# Designing a nanobody against a phosphate ABC transporter substrate-binding protein

The target is a phosphate ABC transporter substrate-binding protein, or possibly one domain of it, from a gammaproteobacterium.

Target sequence: MKLAHLTFWSFLVLFSGKLWAEEFLVIVHPDSSIKEADADSIKRLYLGKTSQLLGVRLTPADLPEGNSVRDAFYEKVVDKDASQLKAYWAQLIFTGGGSPPTVQNSDQTMVQWVLAKQNSIGYVSSSANTSNVKVIYRGSQ

Starting nanobody sequence: QVQLVESGGGLVQAGGSLRLSCAASGFTGEIEITAWYRQAPGKEREWVAAILGSSGSTKYADSVKGRFTISRDNAKNTVYLQMNSLKPEDTAVYYCYVFNDKFYWGQGTQVTVSA

Computed backbone of the complex, before any changes:
Amino acid sequence: MKLAHLTFWSFLVLFSGKLWAEEFLVIVHPDSSIKEADADSIKRLYLGKTSQLLGVRLTPADLPEGNSVRDAFYEKVVDKDASQLKAYWAQLIFTGGGSPPTVQNSDQTMVQWVLAKQNSIGYVSSSANTSNVKVIYRGSQ
Amino acid sequence: QVQLVESGGGLVQAGGSLRLSCAASGFTGEIEITAWYRQAPGKEREWVAAILGSSGSTKYADSVKGRFTISRDNAKNTVYLQMNSLKPEDTAVYYCYVFNDKFYWGQGTQVTVSA
């Protein structure tokens, strides 16, 4: 029987994933009946395909264009980059099919807006102070 | 600085007319779409009409077809909404909404139609 050669193989681990992940939280008013939701149901609401999430009418809001938390949210939840999203909404605005969510300029204003509006949904960085709102989805890019 | 300024709102009797203006300034490049929306008290914001910047093609909500006309003056970078045969149901705050490389809302102008 031949002794097996111990071949020295350098394992080059190709890390093809992201070098960093932007984490985000989807939030609703603390008195909402929604406890958690999946990405597909949130996607349909944010694309204006429905006004309801799990039977609850909700008004969505966005962070500003260029915000890294917004980019992570739309990549993970909606699977659209900024160019695709613009084309989607441009067609709907011309035909009366809907309009994009309104913009809240920061995590802080998003949380304040969600607290002020019982039938609202937004998203923020995972580092935001969400102690007074309900988190229904956690994601990362 | 991008600005959208709506004007031309006011109080008018039913059957009357108003012309709303949406004057755009500070944009780089062409405005691709201008739309008018309206929001009555206690109601959701409603799409009214839109115009394409490139072709001048227009579309209207069924509730305003034949009464409202959207148009554009390229020299003034201004979009108009001519509202004829106004009804009390047309009472709302009217907003212009503009797409170029981003989306922009105007601040709104009040239209009130009395019986």

The site is a largely hydrophobic helical surface on the target, formed by Lys86, Trp89, Ala90, Ile93, Phe94 and Thr95, with loops alongside. The nanobody meets it with all three CDRs and with framework residues, including Trp47, which hydrogen-bonds to the backbone of target Ile93. Residues are numbered sequentially along each chain, not by an antibody scheme.

All structures here, and all verdicts on whether binding rises, falls or holds, come from computation rather than experiment. Each mutant is made from and compared with the working design, the best so far.

## 1. I51W + K59D + K102H

The predicted effect of I51W + K59D + K102H is negative. In CDR2, Lys59 lies against target Phe94 and Thr95, which the shorter Asp only grazes. Position 51 stays marginal even as Trp. His102 adds a hydrogen bond to target Glu65, but perhaps too little to offset the lost packing.

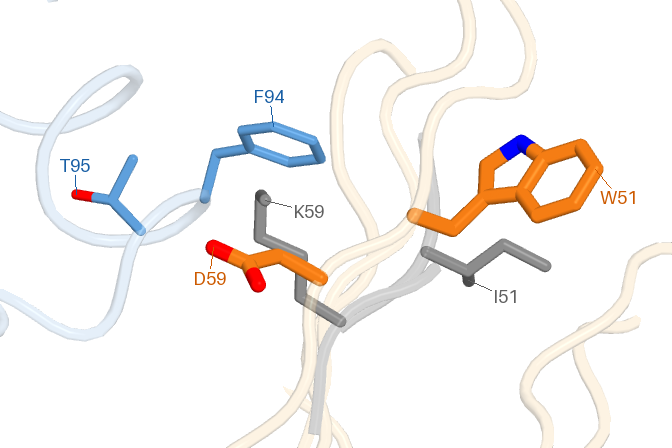
K59D and I51W beside target Phe94 and Thr95, with old side chains gray, new ones orange and target residues blue. The close-ups each come from a single predicted structure, whose polar contacts are dashed; the text goes by what most predictions agree on, which may be fewer bonds.

## 2. I33F + Y97R

I33F + Y97R is predicted to diminish binding, and its placement on the target is uncertain. Ile33 in CDR1 normally rests on target Ala90, and Tyr97 in CDR3 on target Ile93 and Pro100. Either extra bulk or a new charge could disturb these nonpolar contacts.

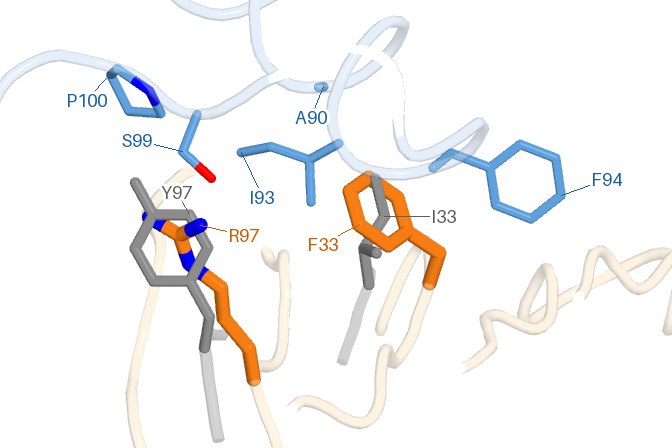
I33F and Y97R with target Ala90, Ile93, Phe94, Ser99 and Pro100.

## 3. A35I + S57V

With A35I + S57V, the nanobody is predicted to bind more weakly. Both edits turn a glancing contact into hydrophobic packing, Ile35 on target Ile93 and Val57 on target Phe94. The contacts do not explain the loss.

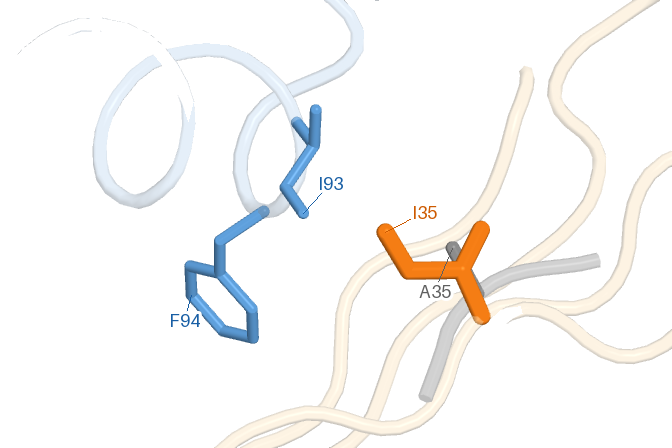
A35I near target Ile93 and Phe94.

## 4. I33F + I51S + K102R

For I33F + I51S + K102R, the predicted effect is negative. No reliable pose emerges to show what becomes of the contacts from Ile33 to target Ala90 and from Lys102 to target Glu65. I33F is shared with mutant 2, which makes it a suspect without isolating it.

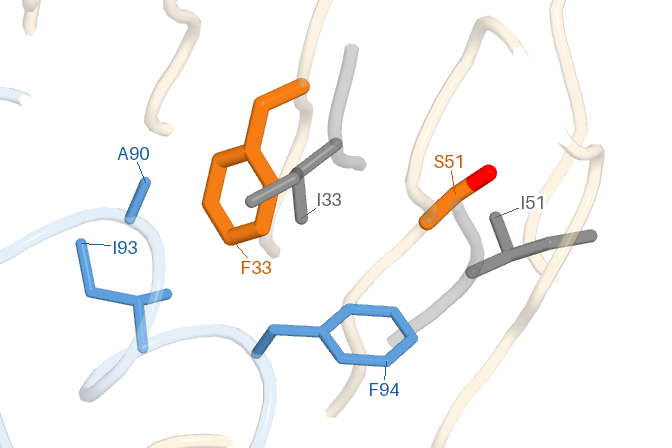
I33F and I51S near target Ala90, Ile93 and Phe94.

## 5. L52F + F99Q + F103W

L52F + F99Q + F103W is predicted to bind far more weakly, with no dependable pose. In the working design, Leu52 touches target Phe94, while Phe99 and Phe103 in CDR3 both contact target Lys86 and Ala90. Making one ring polar and enlarging the other may spoil that shared fit.

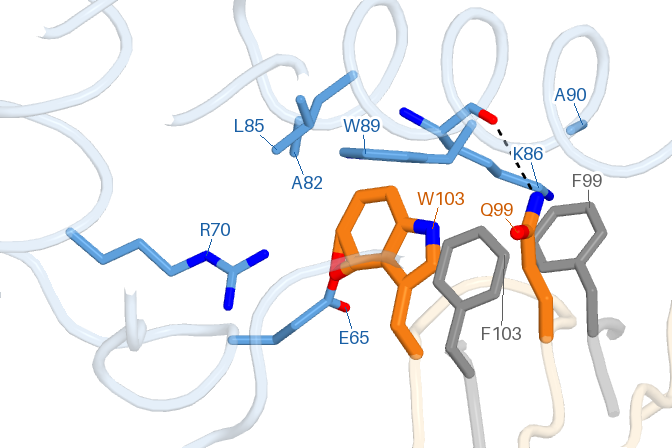
F103W and F99Q with target residues including Lys86, Trp89 and Ala90.

## 6. A50V + K59Y

A50V + K59Y is predicted to diminish binding sharply, and the complex cannot be modelled with confidence. Ala50 and Lys59 both sit against target Phe94, so two bulkier side chains may leave that ring too little room.

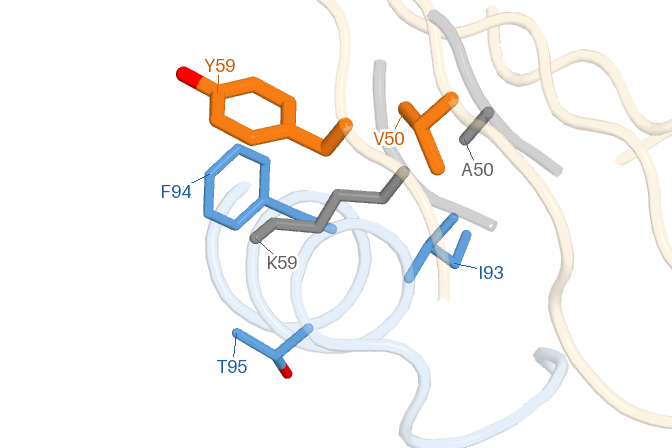
K59Y and A50V beside target Ile93, Phe94 and Thr95.

## 7. F103V

F103V is predicted to bind far more tightly and becomes the working design. The binder's Phe103 touches target Lys86, Trp89, Ala90, Ile93 and Pro100, whereas Val keeps only Pro100. Neighboring Phe99 now spans all five.

Elsewhere, Glu32 gains a salt bridge to target Lys86, Ile33 reaches target Ile93, and Tyr97 hydrogen-bonds to target Ser99. Lys59 leaves target Thr95, and Asp101 loses its backbone hydrogen bond to target Lys86. A plausible reading is that two rings crowd this surface, and removing one lets the other settle.

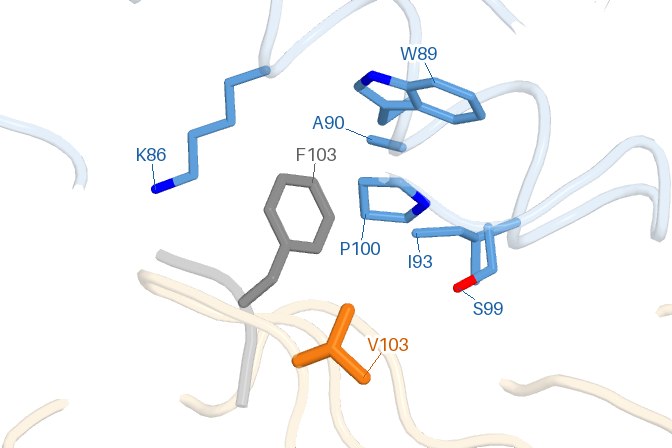
F103V with target Lys86, Trp89, Ala90, Ile93, Ser99 and Pro100.

## 8. A50Y + I51L + F99L

The predicted effect of A50Y + I51L + F99L is strongly negative, and no trustworthy pose results. Leu may cover less of the target patch around Trp89 than Phe99 does, while Tyr50 may crowd target Phe94. Position 51 has little contact to lose.

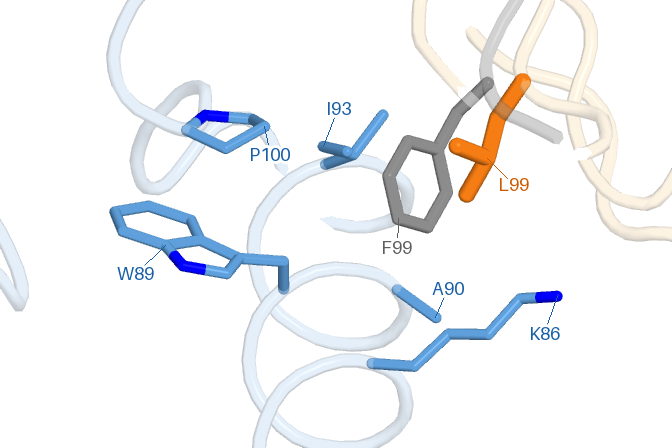
F99L, overlaid on the earlier design's pose, with target Lys86, Trp89, Ala90, Ile93 and Pro100.

## 9. L52F

L52F leaves predicted binding about the same and is not kept. Phe, like Leu, lies on target Phe94. Ile33 and Ser57 also close on that ring and Lys102 reaches target Val103, but the salt bridge from Glu32 to target Lys86 disappears. Position 52 appears to have room for an aromatic side chain.

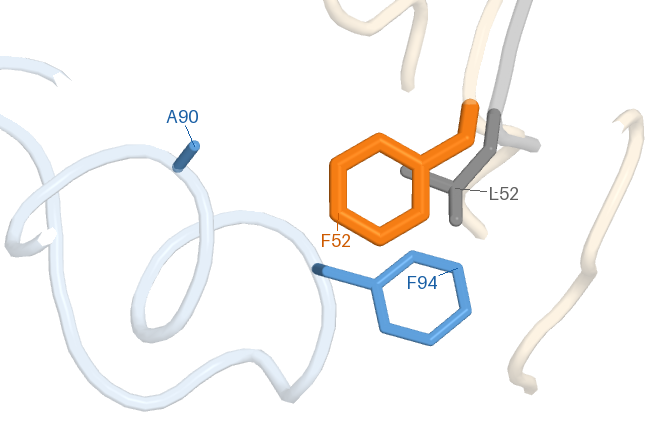
L52F beside target Ala90 and Phe94.

## 10. I33M + A50N + V103H

I33M + A50N + V103H is predicted to bind much more weakly, and its pose is unresolved. The edits replace three nonpolar contacts: Ile33 on target Ala90 and Ile93, Ala50 on target Phe94, and the binder's Val103 on target Pro100. Asn and His add both size and polarity, which probably suits these surfaces poorly.

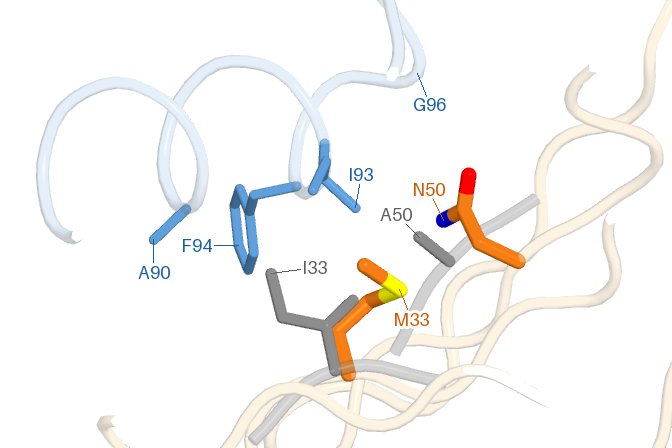
I33M and A50N near target Ala90, Ile93, Phe94 and Gly96.

## 11. N100D

The predicted effect of N100D is neutral, so the working design stands. Asn100 only brushes target Lys86, and Asp makes no lasting contact despite its complementary charge. Phe99 also slips off target Pro100. This side chain seems to contribute little.

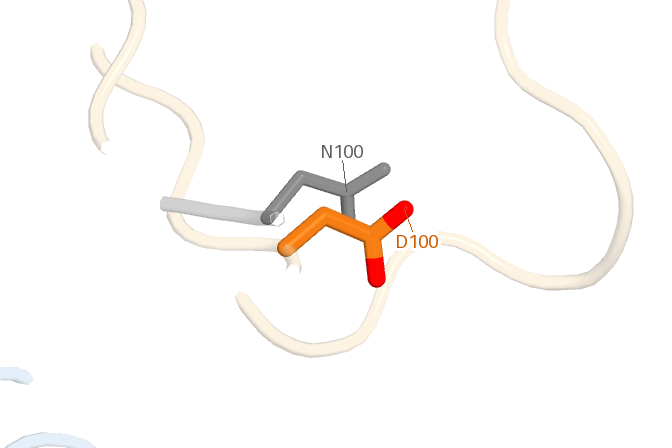
N100D, with no target residue close enough to be drawn.

## 12. I33D + N100F

I33D + N100F is predicted to diminish binding greatly, leaving no credible pose. Asp33 would put a charge where Ile meets target Ala90 and Ile93, and burying a carboxylate is costly. That is the likelier cause, though the ring added at peripheral position 100 may contribute.

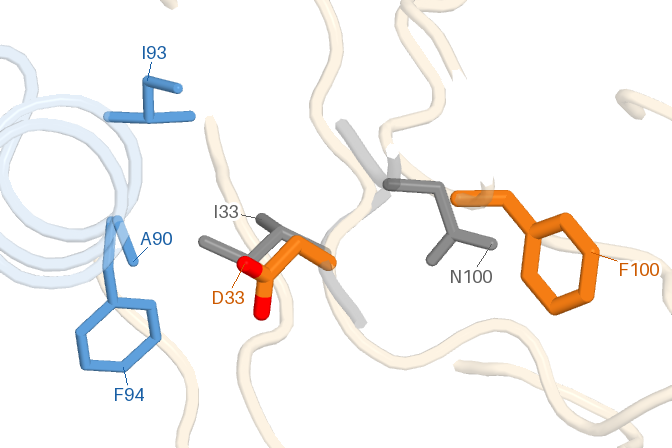
I33D and N100F, overlaid on the earlier design's pose, with target Ala90, Ile93 and Phe94.

## 13. A50G + K59L + Y97M

For A50G + K59L + Y97M, the predicted effect is strongly negative. Met97 still meets target Ile93 but gives up both packing and hydrogen bonding with target Ser99. Gly50 nearly loses target Phe94, and Phe99 leaves target Pro100. These losses seem to outweigh the gains, which include Leu59 reaching target Thr95 and a salt bridge from framework Glu44 to target Arg57.

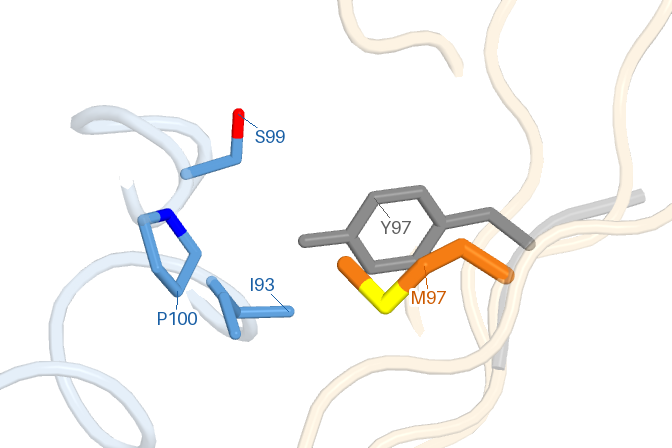
Y97M beside target Ile93, Ser99 and Pro100.

## 14. A50K + K59M

A50K + K59M is predicted to bind more weakly. Both new side chains still touch target Phe94, and Lys50 adds hydrogen bonds to the backbone of target Ile93 and Phe94. However, Trp47 loses its own bond to that Ile93 backbone and its contact with target Thr95, and the Glu32 salt bridge to target Lys86 breaks. Lys50 may be displacing a better partner.

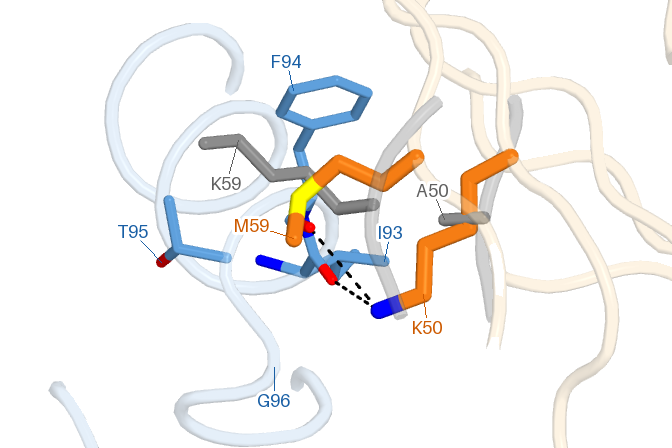
A50K and K59M with target Ile93, Phe94, Thr95 and Gly96.

## 15. L52P + K102R

L52P + K102R is predicted to boost binding, and both edits are carried forward. Lys102 has no stable contact, whereas the longer Arg lies on target Val103 and hydrogen-bonds to target Asn105. Pro52 stays on target Phe94, joined by Ile33. Asp101 meets target Glu65, and Glu32 trades its salt bridge with target Lys86 for simple packing.

Arg102 is an attractive explanation, but it is not isolated here, and it also appears in the unfavorable mutant 4, alongside different edits.

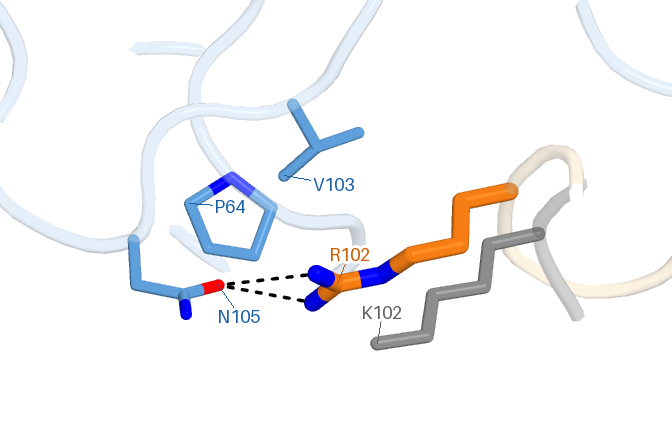
K102R with target Pro64, Val103 and Asn105.

## 16. P52F + F99Y + N100A

The predicted effect of P52F + F99Y + N100A is positive, making this the working design. Phe52 remains on target Phe94, and Tyr99 preserves the broad aromatic coverage from target Lys86 to Pro100. Where Asn100 barely reached target Lys86, Ala hydrogen-bonds to it through the binder's backbone. Lys59 regains target Thr95, and Asp101 eases away from target Glu65. CDR3 may be better seated, though no single edit can take the credit.

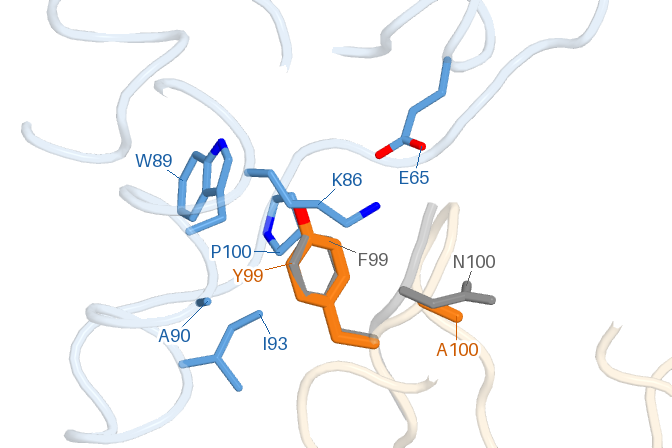
F99Y and N100A with target Glu65, Lys86, Trp89, Ala90, Ile93 and Pro100.

## 17. E30P + F52Y + S57D

Predicted binding is essentially unchanged by E30P + F52Y + S57D, and the edits are not adopted. Position 30 makes no sustained contact as Glu or Pro. Tyr52 and Asp57 touch target Phe94 as their predecessors do, suggesting that this side of the ring is exposed enough to tolerate polar groups.

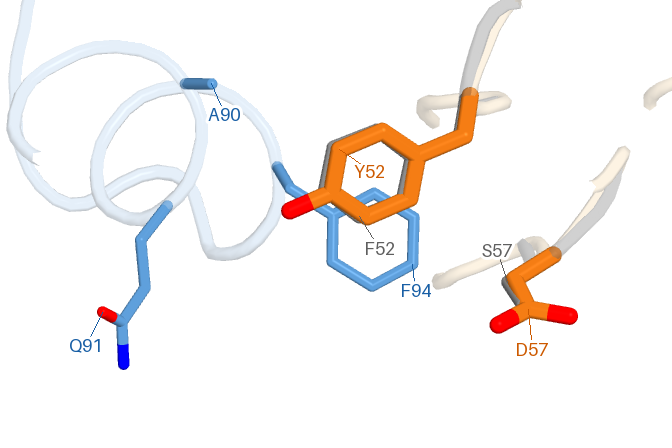
F52Y and S57D near target Ala90, Gln91 and Phe94.

## 18. Y97F + D101N + R102Y

Y97F + D101N + R102Y is predicted to bind far more weakly. Phe97 keeps its packing but lacks the hydroxyl to bond with target Ser99. Tyr102 lies on target Glu65, abandoning target Val103 and Asn105. Asn101 gains a hydrogen bond to target Lys86, but Ala100 loses its own, and Lys59 leaves target Thr95. The lost polar contacts probably matter together.

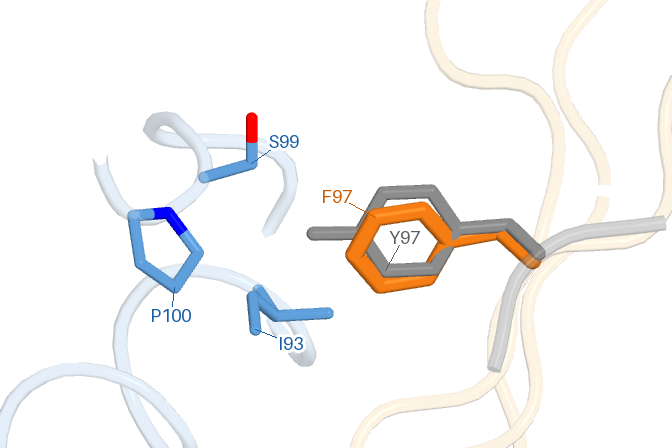
Y97F beside target Ile93, Ser99 and Pro100.

## The best design and what the target wants

Mutant 16 is the best overall. It differs from the start by L52F + F99Y + N100A + K102R + F103V, has a confidently modelled interface and is predicted to bind far more tightly.

Final nanobody sequence: QVQLVESGGGLVQAGGSLRLSCAASGFTGEIEITAWYRQAPGKEREWVAAIFGSSGSTKYADSVKGRFTISRDNAKNTVYLQMNSLKPEDTAVYYCYVYADRVYWGQGTQVTVSA

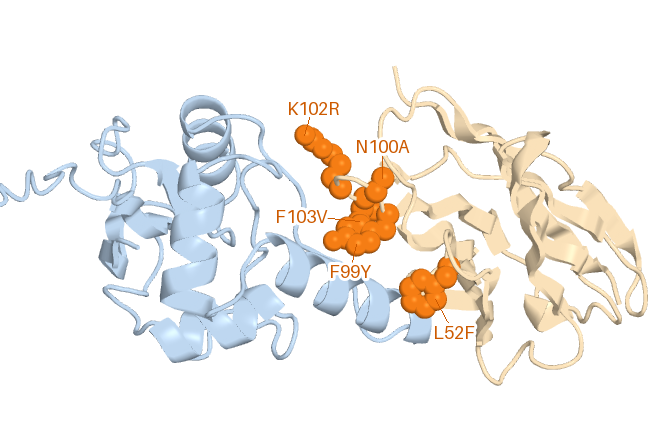
The final complex, with the target pale blue, the binder pale orange and side chains that differ from the start as orange spheres.

In CDR3, the predictions favor one aromatic ring at position 99, covering target Lys86, Trp89, Ala90, Ile93 and Pro100, with a small Val at binder position 103 beside it. That Val is the only gain traced to a single edit. The favored hydrogen bonds run from Tyr97 to target Ser99, from the Ala100 backbone to target Lys86, and from Arg102 to target Asn105.

Around target Ile93 and Phe94, the predictions favor keeping Ile33, Trp47, Ala50 and Lys59. Position 52 is more permissive, accepting Leu, Pro, Phe or Tyr.

They disfavor a second ring at binder position 103, a nonaromatic residue at 99, and replacements for Ile33, Ala50, Lys59 or Tyr97, although most of this evidence comes from combined edits. Above all, avoid adding bulk simply to make more contacts: the largest predicted gain comes from making a side chain smaller.